User: What is the target, and where does the binder sit on it?

Target sequence: MNVTQIARIAHEVNRAYCKSIGDDSHLPWGKASPAERDAAQMSVTAMMRGFQTPEQIHEAWRKELALSGWAHGLRYDPAKKTHPHLVDYASLPLTMRTRDALFLAVMRGAMLQGDPEESAK

Starting binder sequence: QIDPEELVEAIADALEETLEEYPDNGGTESIIRSVREFLAEVLEEIDPDEDYRELLDEFEERLFERLQ

Here is the predicted structure of the unmutated complex.
């Protein structure tokens, strides 16, 4: 299974999850923009290089935004650089933690591909 | 306010639609098992007093049966 196939599966699983919590804003993989598909493929490639937990991904995102001048705020506001999820991982809503962890679950399963070498260590 | 049956069904639907196009014994089975483990962790956090094993067994059976 290649990077594009994994990215499609992860995208559709994430879209289904978001829809189940009332967020219908994501498009099917075939209708997603080229930029969106490229971003998903880059995420798959990046995670293949560095196996990460949902907490590690969240903390890396927070650190990157903090270095760019973003701070916690009640609303997402790019003009003021505030974001409501710029809190520690344990303080994130369960729905947000679930979304990130689900994406990683697809990635983890795809990377194993029935390979016993990871389990034999 | 995550509804366990709604969540599991939505994820099963998405996996069915996507994995059907890429029938790969090692990759698809590993994805199904990994997602099941994730769902078990989420459901335990939501409601630790409830047993969702039968729901998750049905999830796996549905997906494995579809991919045969």
């Amino acid at each position: 299974m290649n990077v594009t196939q994994i990215a499609r599966i992860a995208h559709e699983v994430n879209r289904a999850y978001c829809k189940s919590i009332g967020d219908d804003s994501h498009l099917p993989w075939g209708k997603a923009s080229p930029a969106e598909r490229d971003a998903a493929q880059m995420s798959v490639t990046a995670m293949m290089r560095g196996f990460q937990t949902p907490e590690q991904i969240h903390e890396a995102w927070r650190k990157e935004l903090a270095l760019s001048g973003w701070a916690h705020g009640l609303r997402y506001d790019p003009a003021k650089k505030t974001h409501p999820h710029l809190v520690d991982y344990a303080s994130l809503p369960l729905t947000m933690r679930t979304r990130d962890a689900l994406f990683l679950a697809v990635m983890r399963g795809a990377m194993l591909q029935g390979d016993p070498e990871e389990s034999a260590k | 306010q995550i509804d366990p049956e709604e969540l599991v069904e939505a994820i099963a639907d998405a996996l069915e639609e996507t994995l059907e196009e890429y029938p790969d014994n090692g990759g698809t089975e590993s994805i199904i098992r990994s997602v099941r483990e994730f769902l078990a962790e989420v459901l335990e956090e939501i409601d630790p007093d409830e047993d969702y094993r039968e729901l998750l067994d049905e999830f796996e059976e549905r997906l494995f049966e579809r991919l045969q």

Model: The target is a bacterial RyR domain-containing protein. Its site is mostly helical, with one side running from Q5 to I21 and the other from L94 to A110, bordered by loop residues M1, Q113 and G114. All structures and binding outcomes here are computed, not measured.

The design is a 68-residue minibinder with three helices. Helix 1 lies along target I9, V13 and Y17, and helix 2 covers the stretch from target L94 to A110. In the loop between them, binder E21 forms a salt bridge with target R8. Mutations are always in the binder, and each variant is built on and compared with the best design so far, called the reference.

User: What does Y22L+G26P do?

Model: Y22L+G26P ranks about level with the starting design, which remains the reference. Leucine rests against target Q5 as the tyrosine does, and proline turns a glancing contact with target Q113 into a firmer one. Elsewhere the binder gains packing on target I21 and A16, but E45 loses its salt bridge to target R97 and I46 leaves target L94. These changes may offset each other.

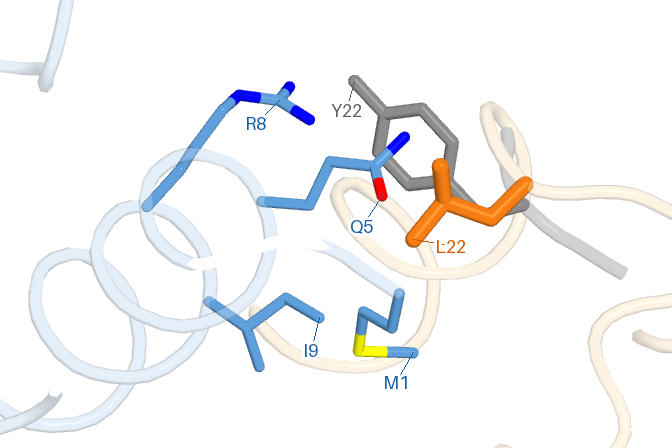
Y22L is shown with the old side chain in gray, the new one in orange and target M1, Q5, R8 and I9 in blue. In every panel, a dashed line is a polar contact in that particular model; only those that persist from model to model count as bonds in the text.

User: How about I31A?

Model: I31A ranks far worse. In the reference, this helix 2 isoleucine nestles against target M1, V106, G109 and A110, whereas with alanine the binder cannot be placed reliably. Glycine and alanine leave a low patch on the target helix, and a lone methyl group is probably too short to fill it.

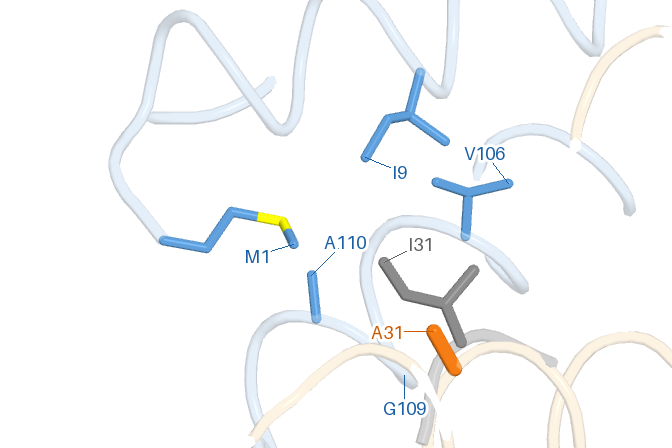
I31A is overlaid on the reference pose beside target M1, I9, V106, G109 and A110.

User: And I2P?

Model: I2P is predicted to bind far better and becomes the reference. This residue in the binder's opening loop switches from target L94 and T95 to target I21. Binder Y22 also gains a hydrogen bond to target R8, while the links from E45 to target R97 and from I46 to target L94 disappear. Proline restricts the backbone, so it may settle the loop in a more favorable position.

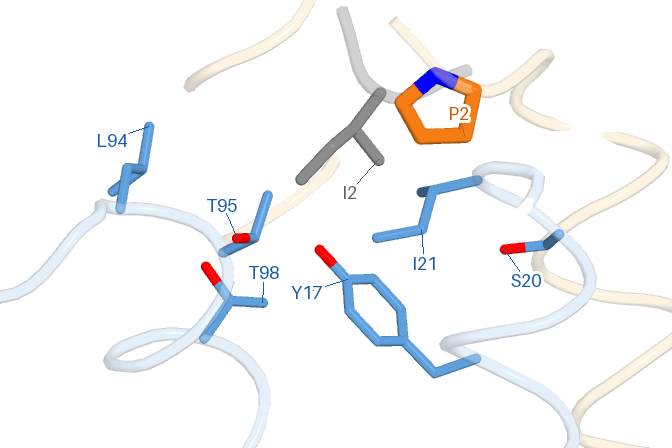
I2P is shown with target Y17, I21, L94 and T95.

User: What happens with F38N?

Model: F38N scores below the reference. The phenylalanine on helix 2 spreads over target T98, A101 and L102, while asparagine reaches A101 and A105. Other helix 2 residues pick up contacts, but binder A14 loses target V13. A small polar amide is likely a poor substitute for an aromatic ring on this largely nonpolar patch.

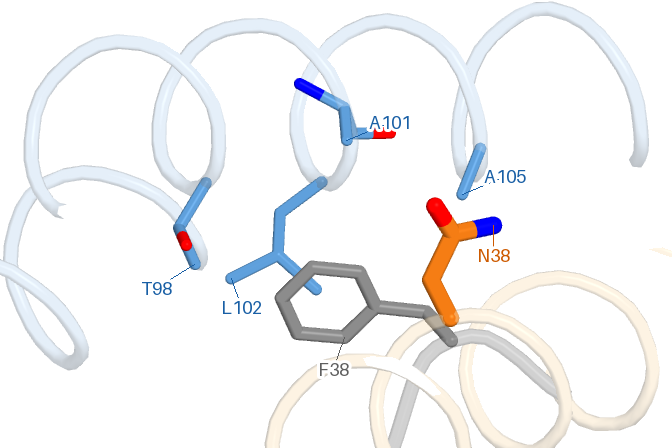
F38N appears opposite target T98, A101, L102 and A105.

User: How does N25V fare?

Model: N25V ranks far worse. The asparagine, in the loop before helix 2, only grazes target M1 and S119, yet the valine variant has no dependable binding arrangement. Such light contacts do not explain the drop. Asparagine tolerates turn geometries that valine disfavors, so its role may be to shape the loop.

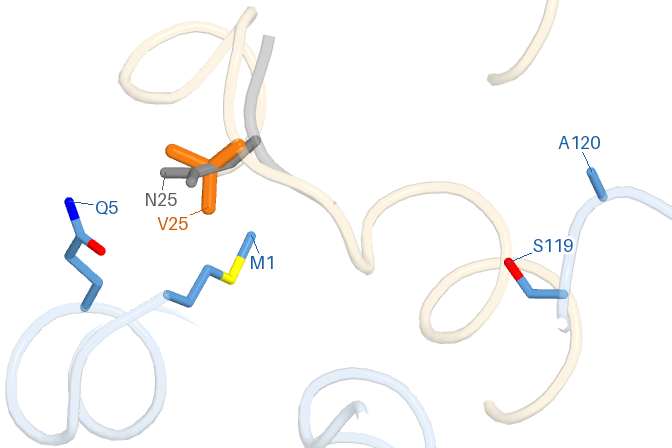
N25V is shown near target M1, Q5, S119 and A120.

User: What about T18E+G27H?

Model: T18E+G27H is predicted to bind worse. On helix 1, glutamate keeps the threonine's packing on target I9 and E12 and adds a salt bridge to R8, but it also brings a negative charge close to that of E12. On helix 2, where glycine scarcely meets the target, histidine lies against target M1 and Q113 and hydrogen bonds to the A110 backbone. Repulsion or crowding could outweigh these gains, though the pair cannot separate the two.

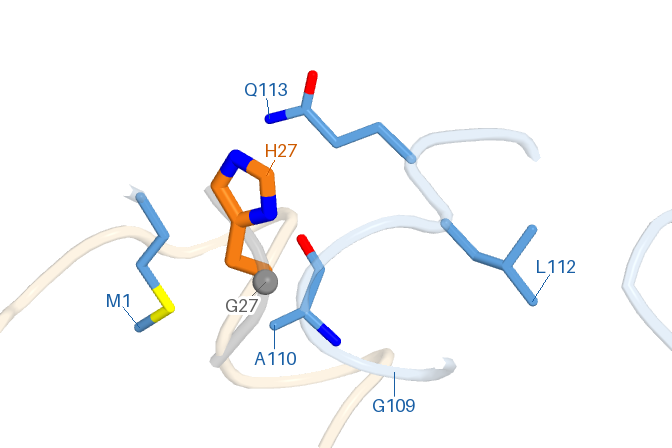
G27H is drawn with target M1, G109, A110 and Q113.

User: What does Y22L+E65D give?

Model: Y22L+E65D ranks better, and both mutations join I2P in the reference. Leucine keeps the tyrosine's contacts with target M1 and Q5 but gives up I9 and the hydrogen bond to R8. Position 65, on helix 3, has no lasting target contact either way, and binder A10 gains packing on target A16. The contacts offer no clear cause, and since Y22L also appears in an earlier tie, neither mutation can take the credit alone.

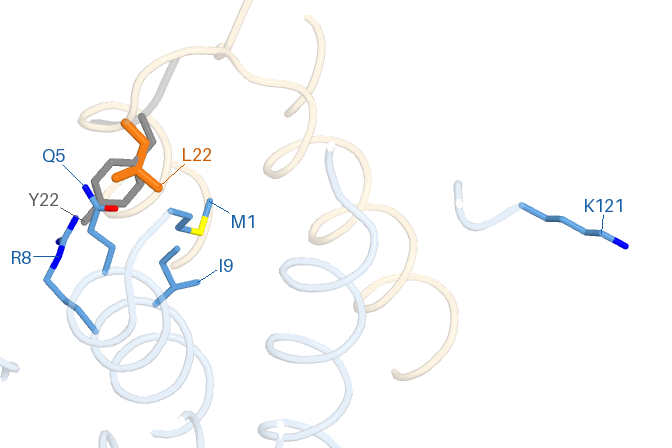
Y22L is shown among target M1, Q5, R8, I9 and K121.

User: How does G27M compare?

Model: G27M scores far below the reference. Glycine only brushes target M1, G109 and Q113, while methionine presses on M1, A110 and Q113, and binder L22 gains target I9. As in the histidine variant, more contact comes with a poorer result. The start of helix 2 may need glycine's small size or its backbone freedom.

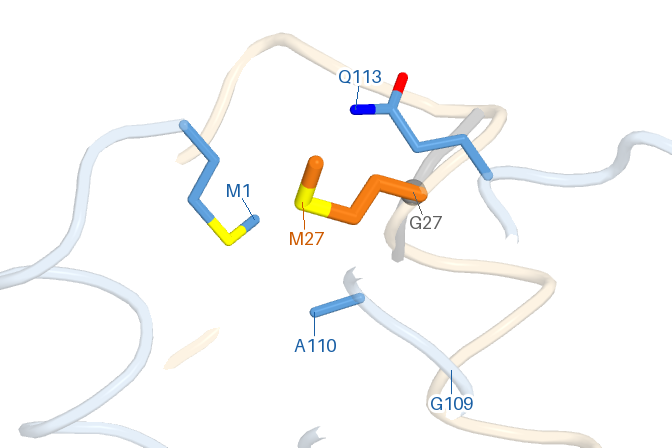
G27M appears beside target M1, G109, A110 and Q113.

User: And I31L?

Model: I31L ranks far worse. Isoleucine fits against target M1, G109 and A110, but the leucine variant yields no trustworthy model of the complex. The two side chains are the same size, which suggests that shape matters here: isoleucine branches next to the backbone, and leucine one carbon farther out.

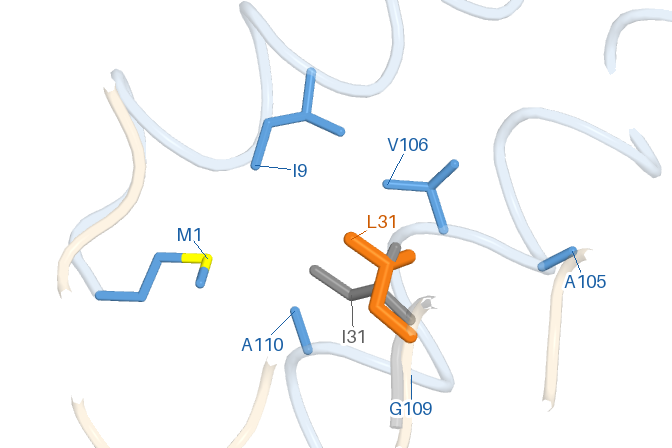
I31L is overlaid on the reference pose with target M1, I9, V106, G109 and A110.

User: What comes of L15A+S34M?

Model: L15A+S34M is predicted to bind far worse, and its position on the target is uncertain. In the reference, L15 on helix 1 touches target V13, and S34 on helix 2 hydrogen bonds to the backbone of target A105. Alanine removes nonpolar bulk, while methionine replaces the hydroxyl with a long chain where the helices approach closely. Either could be responsible.

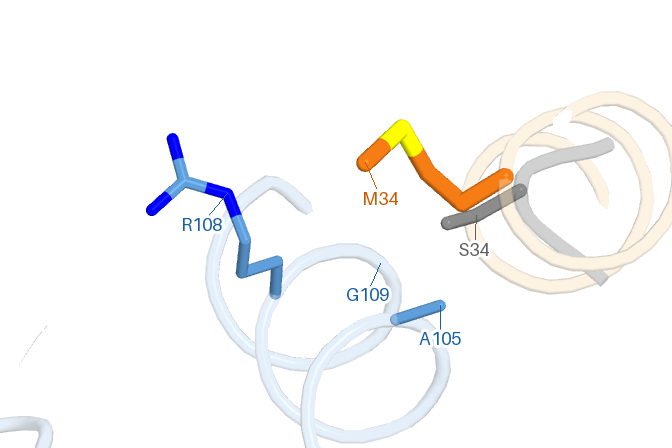
S34M is shown with target A105, R108 and G109.

User: How about T18N+N25Q?

Model: T18N+N25Q scores far below the reference. Threonine lies against target R8, I9 and E12, whereas asparagine hydrogen bonds to R8 and keeps E12 but loses I9. Glutamine at 25 drops a faint contact with target Q113. Binder L22 gains target I9, and L7 loses target S20. Losing threonine's methyl group or disturbing the loop could each contribute, in keeping with the earlier variants at these positions.

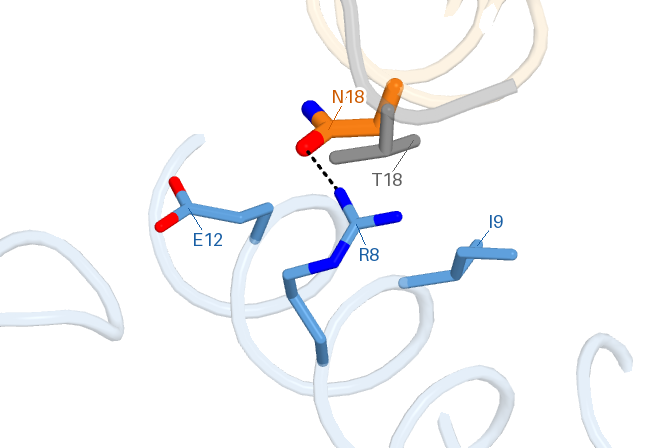
T18N is drawn against target R8, I9 and E12.

User: What does L7Y+S30G do?

Model: L7Y+S30G ranks far worse. On helix 1, tyrosine retains the leucine's contact with target Y17 but not S20. On helix 2, serine rests on target G109, while glycine merely skims G109 and Q113. Binder L22 and I31 gain target I9, but A10 comes off target A16, and I11 and A14 come off target V13. Helix 1 seems to be unseated, though it is unclear by which mutation.

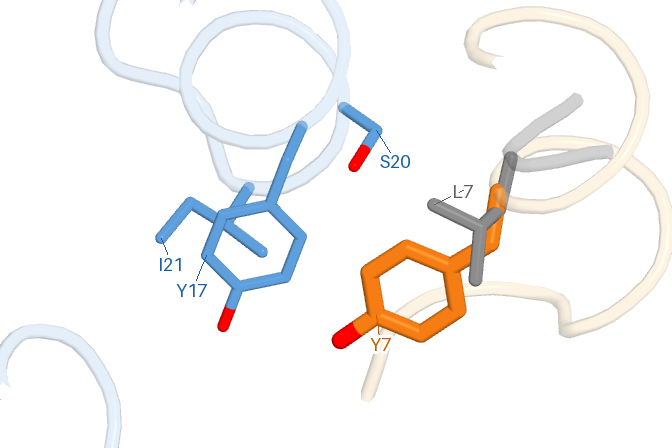
L7Y is shown beside target Y17, S20 and I21.

User: And D24N+V42H?

Model: D24N+V42H scores above the reference, so both mutations carry forward. Valine 42 on helix 2 has no consistent target contact by this stage, and the longer histidine reaches target T98. Loop position 24 stays off the target with either residue, although asparagine removes a negative charge. The added packing is a plausible reason, but no variant isolates it.

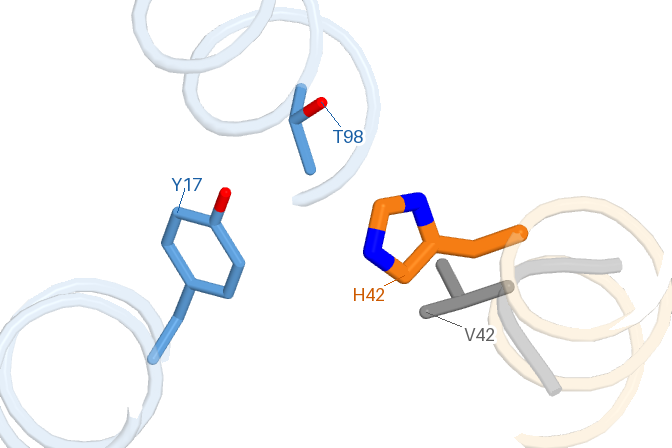
V42H appears with target Y17 and T98.

User: What is the effect of E44K?

Model: E44K ranks about the same and is not kept. Neither side chain at this helix 2 position makes lasting contact with the target, which probably explains why reversing the charge matters so little.

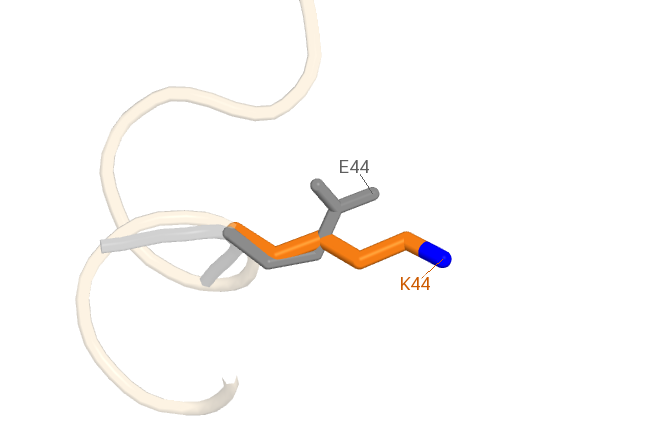
E44K is shown with no target residue close enough to draw.

User: What about R66S?

Model: R66S scores roughly level, leaving the reference unchanged. Arginine and serine alike sit on helix 3 without engaging the target. A backbone hydrogen bond appears between binder T18 and target R8, with no evident benefit.

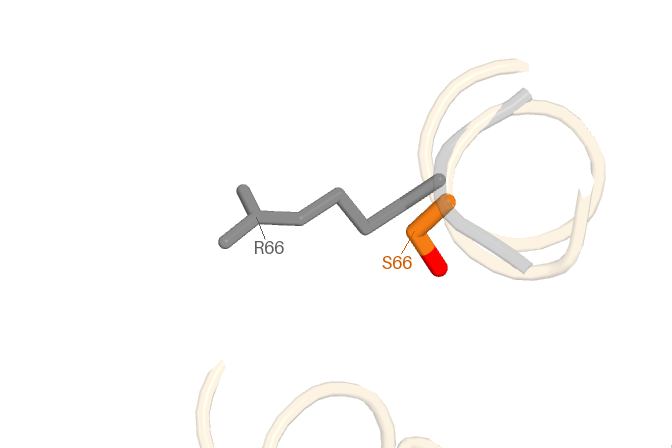
R66S is drawn without target residues, as none lies near enough.

User: How does A10E+I31V fare?

Model: A10E+I31V is predicted to bind about as well as the reference, which stays in place. On helix 1, glutamate keeps the alanine's contact with target A16 and adds a salt bridge to target K19. Valine holds target G109 and A110 but loses M1. Unlike alanine and leucine, valine shares isoleucine's branching next to the backbone, which may be why it is tolerated. The new salt bridge could also be masking a cost.

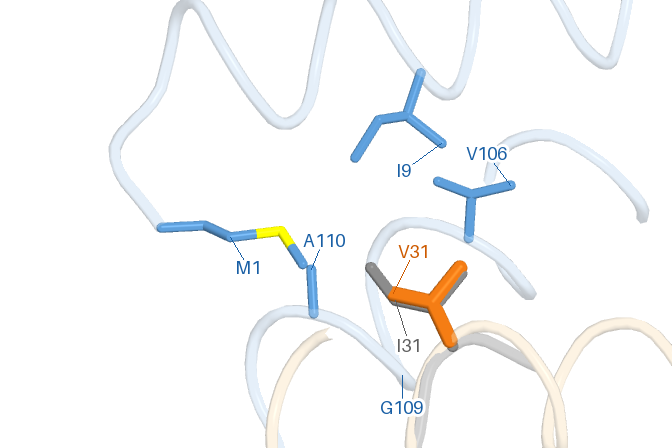
I31V is shown facing target M1, I9, V106, G109 and A110.

User: And E21D?

Model: E21D ranks about even and is not adopted. Glutamate and aspartate both form the salt bridge with target R8, so the binder loop and the flexible arginine apparently accommodate either length.

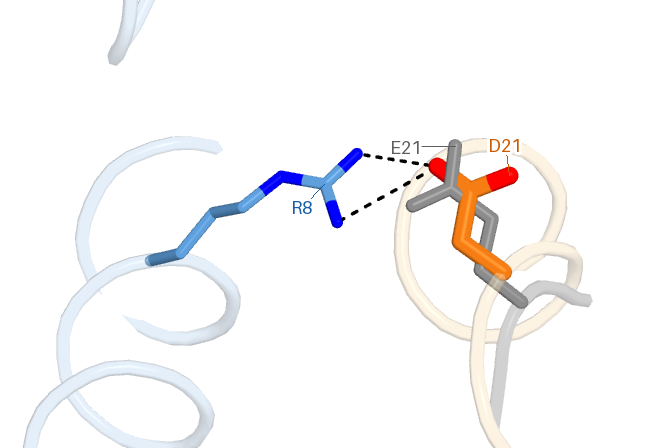
E21D is shown next to target R8.

User: What happens with A14L?

Model: A14L ranks far worse. Alanine on helix 1 sits snugly against target E12 and V13, while leucine meets target R15 and A16 instead. Binder I11 shifts to target A16 and E21 gains packing on target R8, but I11 and L15 both lose target V13, and F38 loses target A105. The larger side chain probably wedges the helices apart.

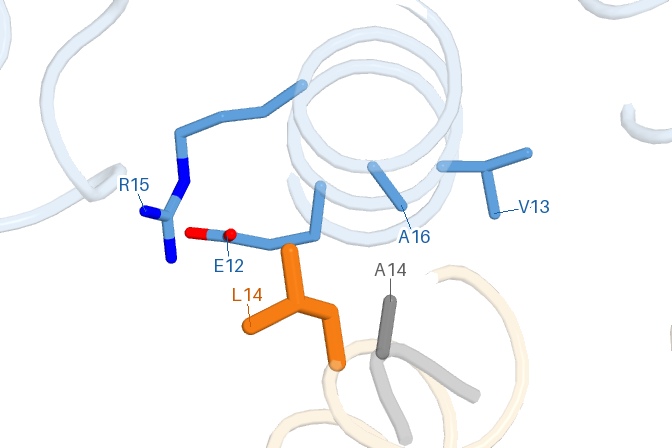
A14L appears among target E12, V13, R15 and A16.

User: How does E21D+E45R compare?

Model: E21D+E45R scores about the same, so the reference stands. Aspartate again preserves the salt bridge to target R8. On helix 2, E45 only grazes target L94, and arginine finds no steady partner. Binder T18 gains a backbone hydrogen bond to target R8, but the main interface appears little affected.

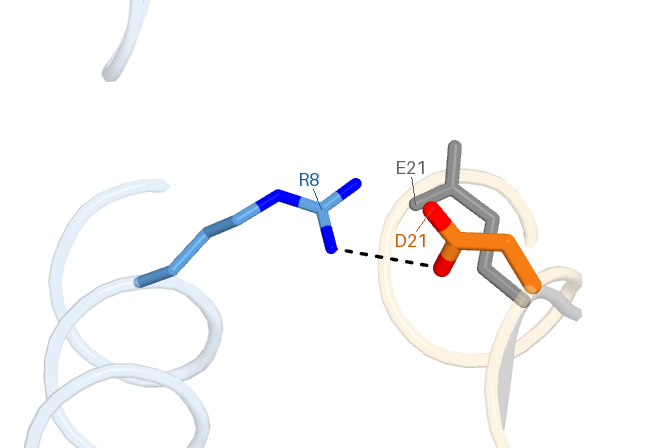
E21D, from the paired variant, is drawn with target R8.

User: Which design is best overall?

Model: The design carrying I2P+Y22L+D24N+V42H+E65D ranks far better than the start, and its interface is predicted with confidence.

Its sequence is: QPDPEELVEAIADALEETLEELPNNGGTESIIRSVREFLAEHLEEIDPDEDYRELLDEFEERLFDRLQ

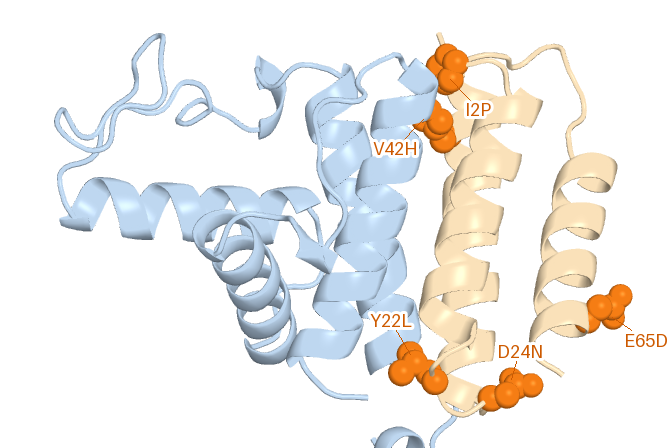
The whole final complex shows the target in pale blue, the binder in pale orange and the side chains that differ from the start as orange spheres.

User: What does this target want from a binder?

Model: The predictions favor two closely fitted helices with a largely nonpolar face. On binder helix 1, L7, I11, L15 and L19 cover target Y17, V13 and I9, with a small alanine at 14 and threonine at 18. On helix 2, they favor isoleucine, or perhaps valine, at 31 over target G109 and A110, and phenylalanine at 38 across target T98 to A105. Binder S30 and S34 lie close against that target helix, with S34 bonding to its backbone, though each is changed only in a pair.

At the edges, proline at binder position 2, against target I21, is the clearest gain, and either acidic residue at 21 pairs with target R8. Binder L22 and H42 belong to better-ranking pairs, so their individual value is less certain. Positions 44, 45 and 66 appear tolerant.

The predictions argue against bulk at binder positions 14 and 27, alanine or leucine at 31, a small polar residue at 38, and replacing N25 in the loop. Added contacts alone do not ensure better predicted binding, and the small residues that seem to let the helices sit close are worth preserving.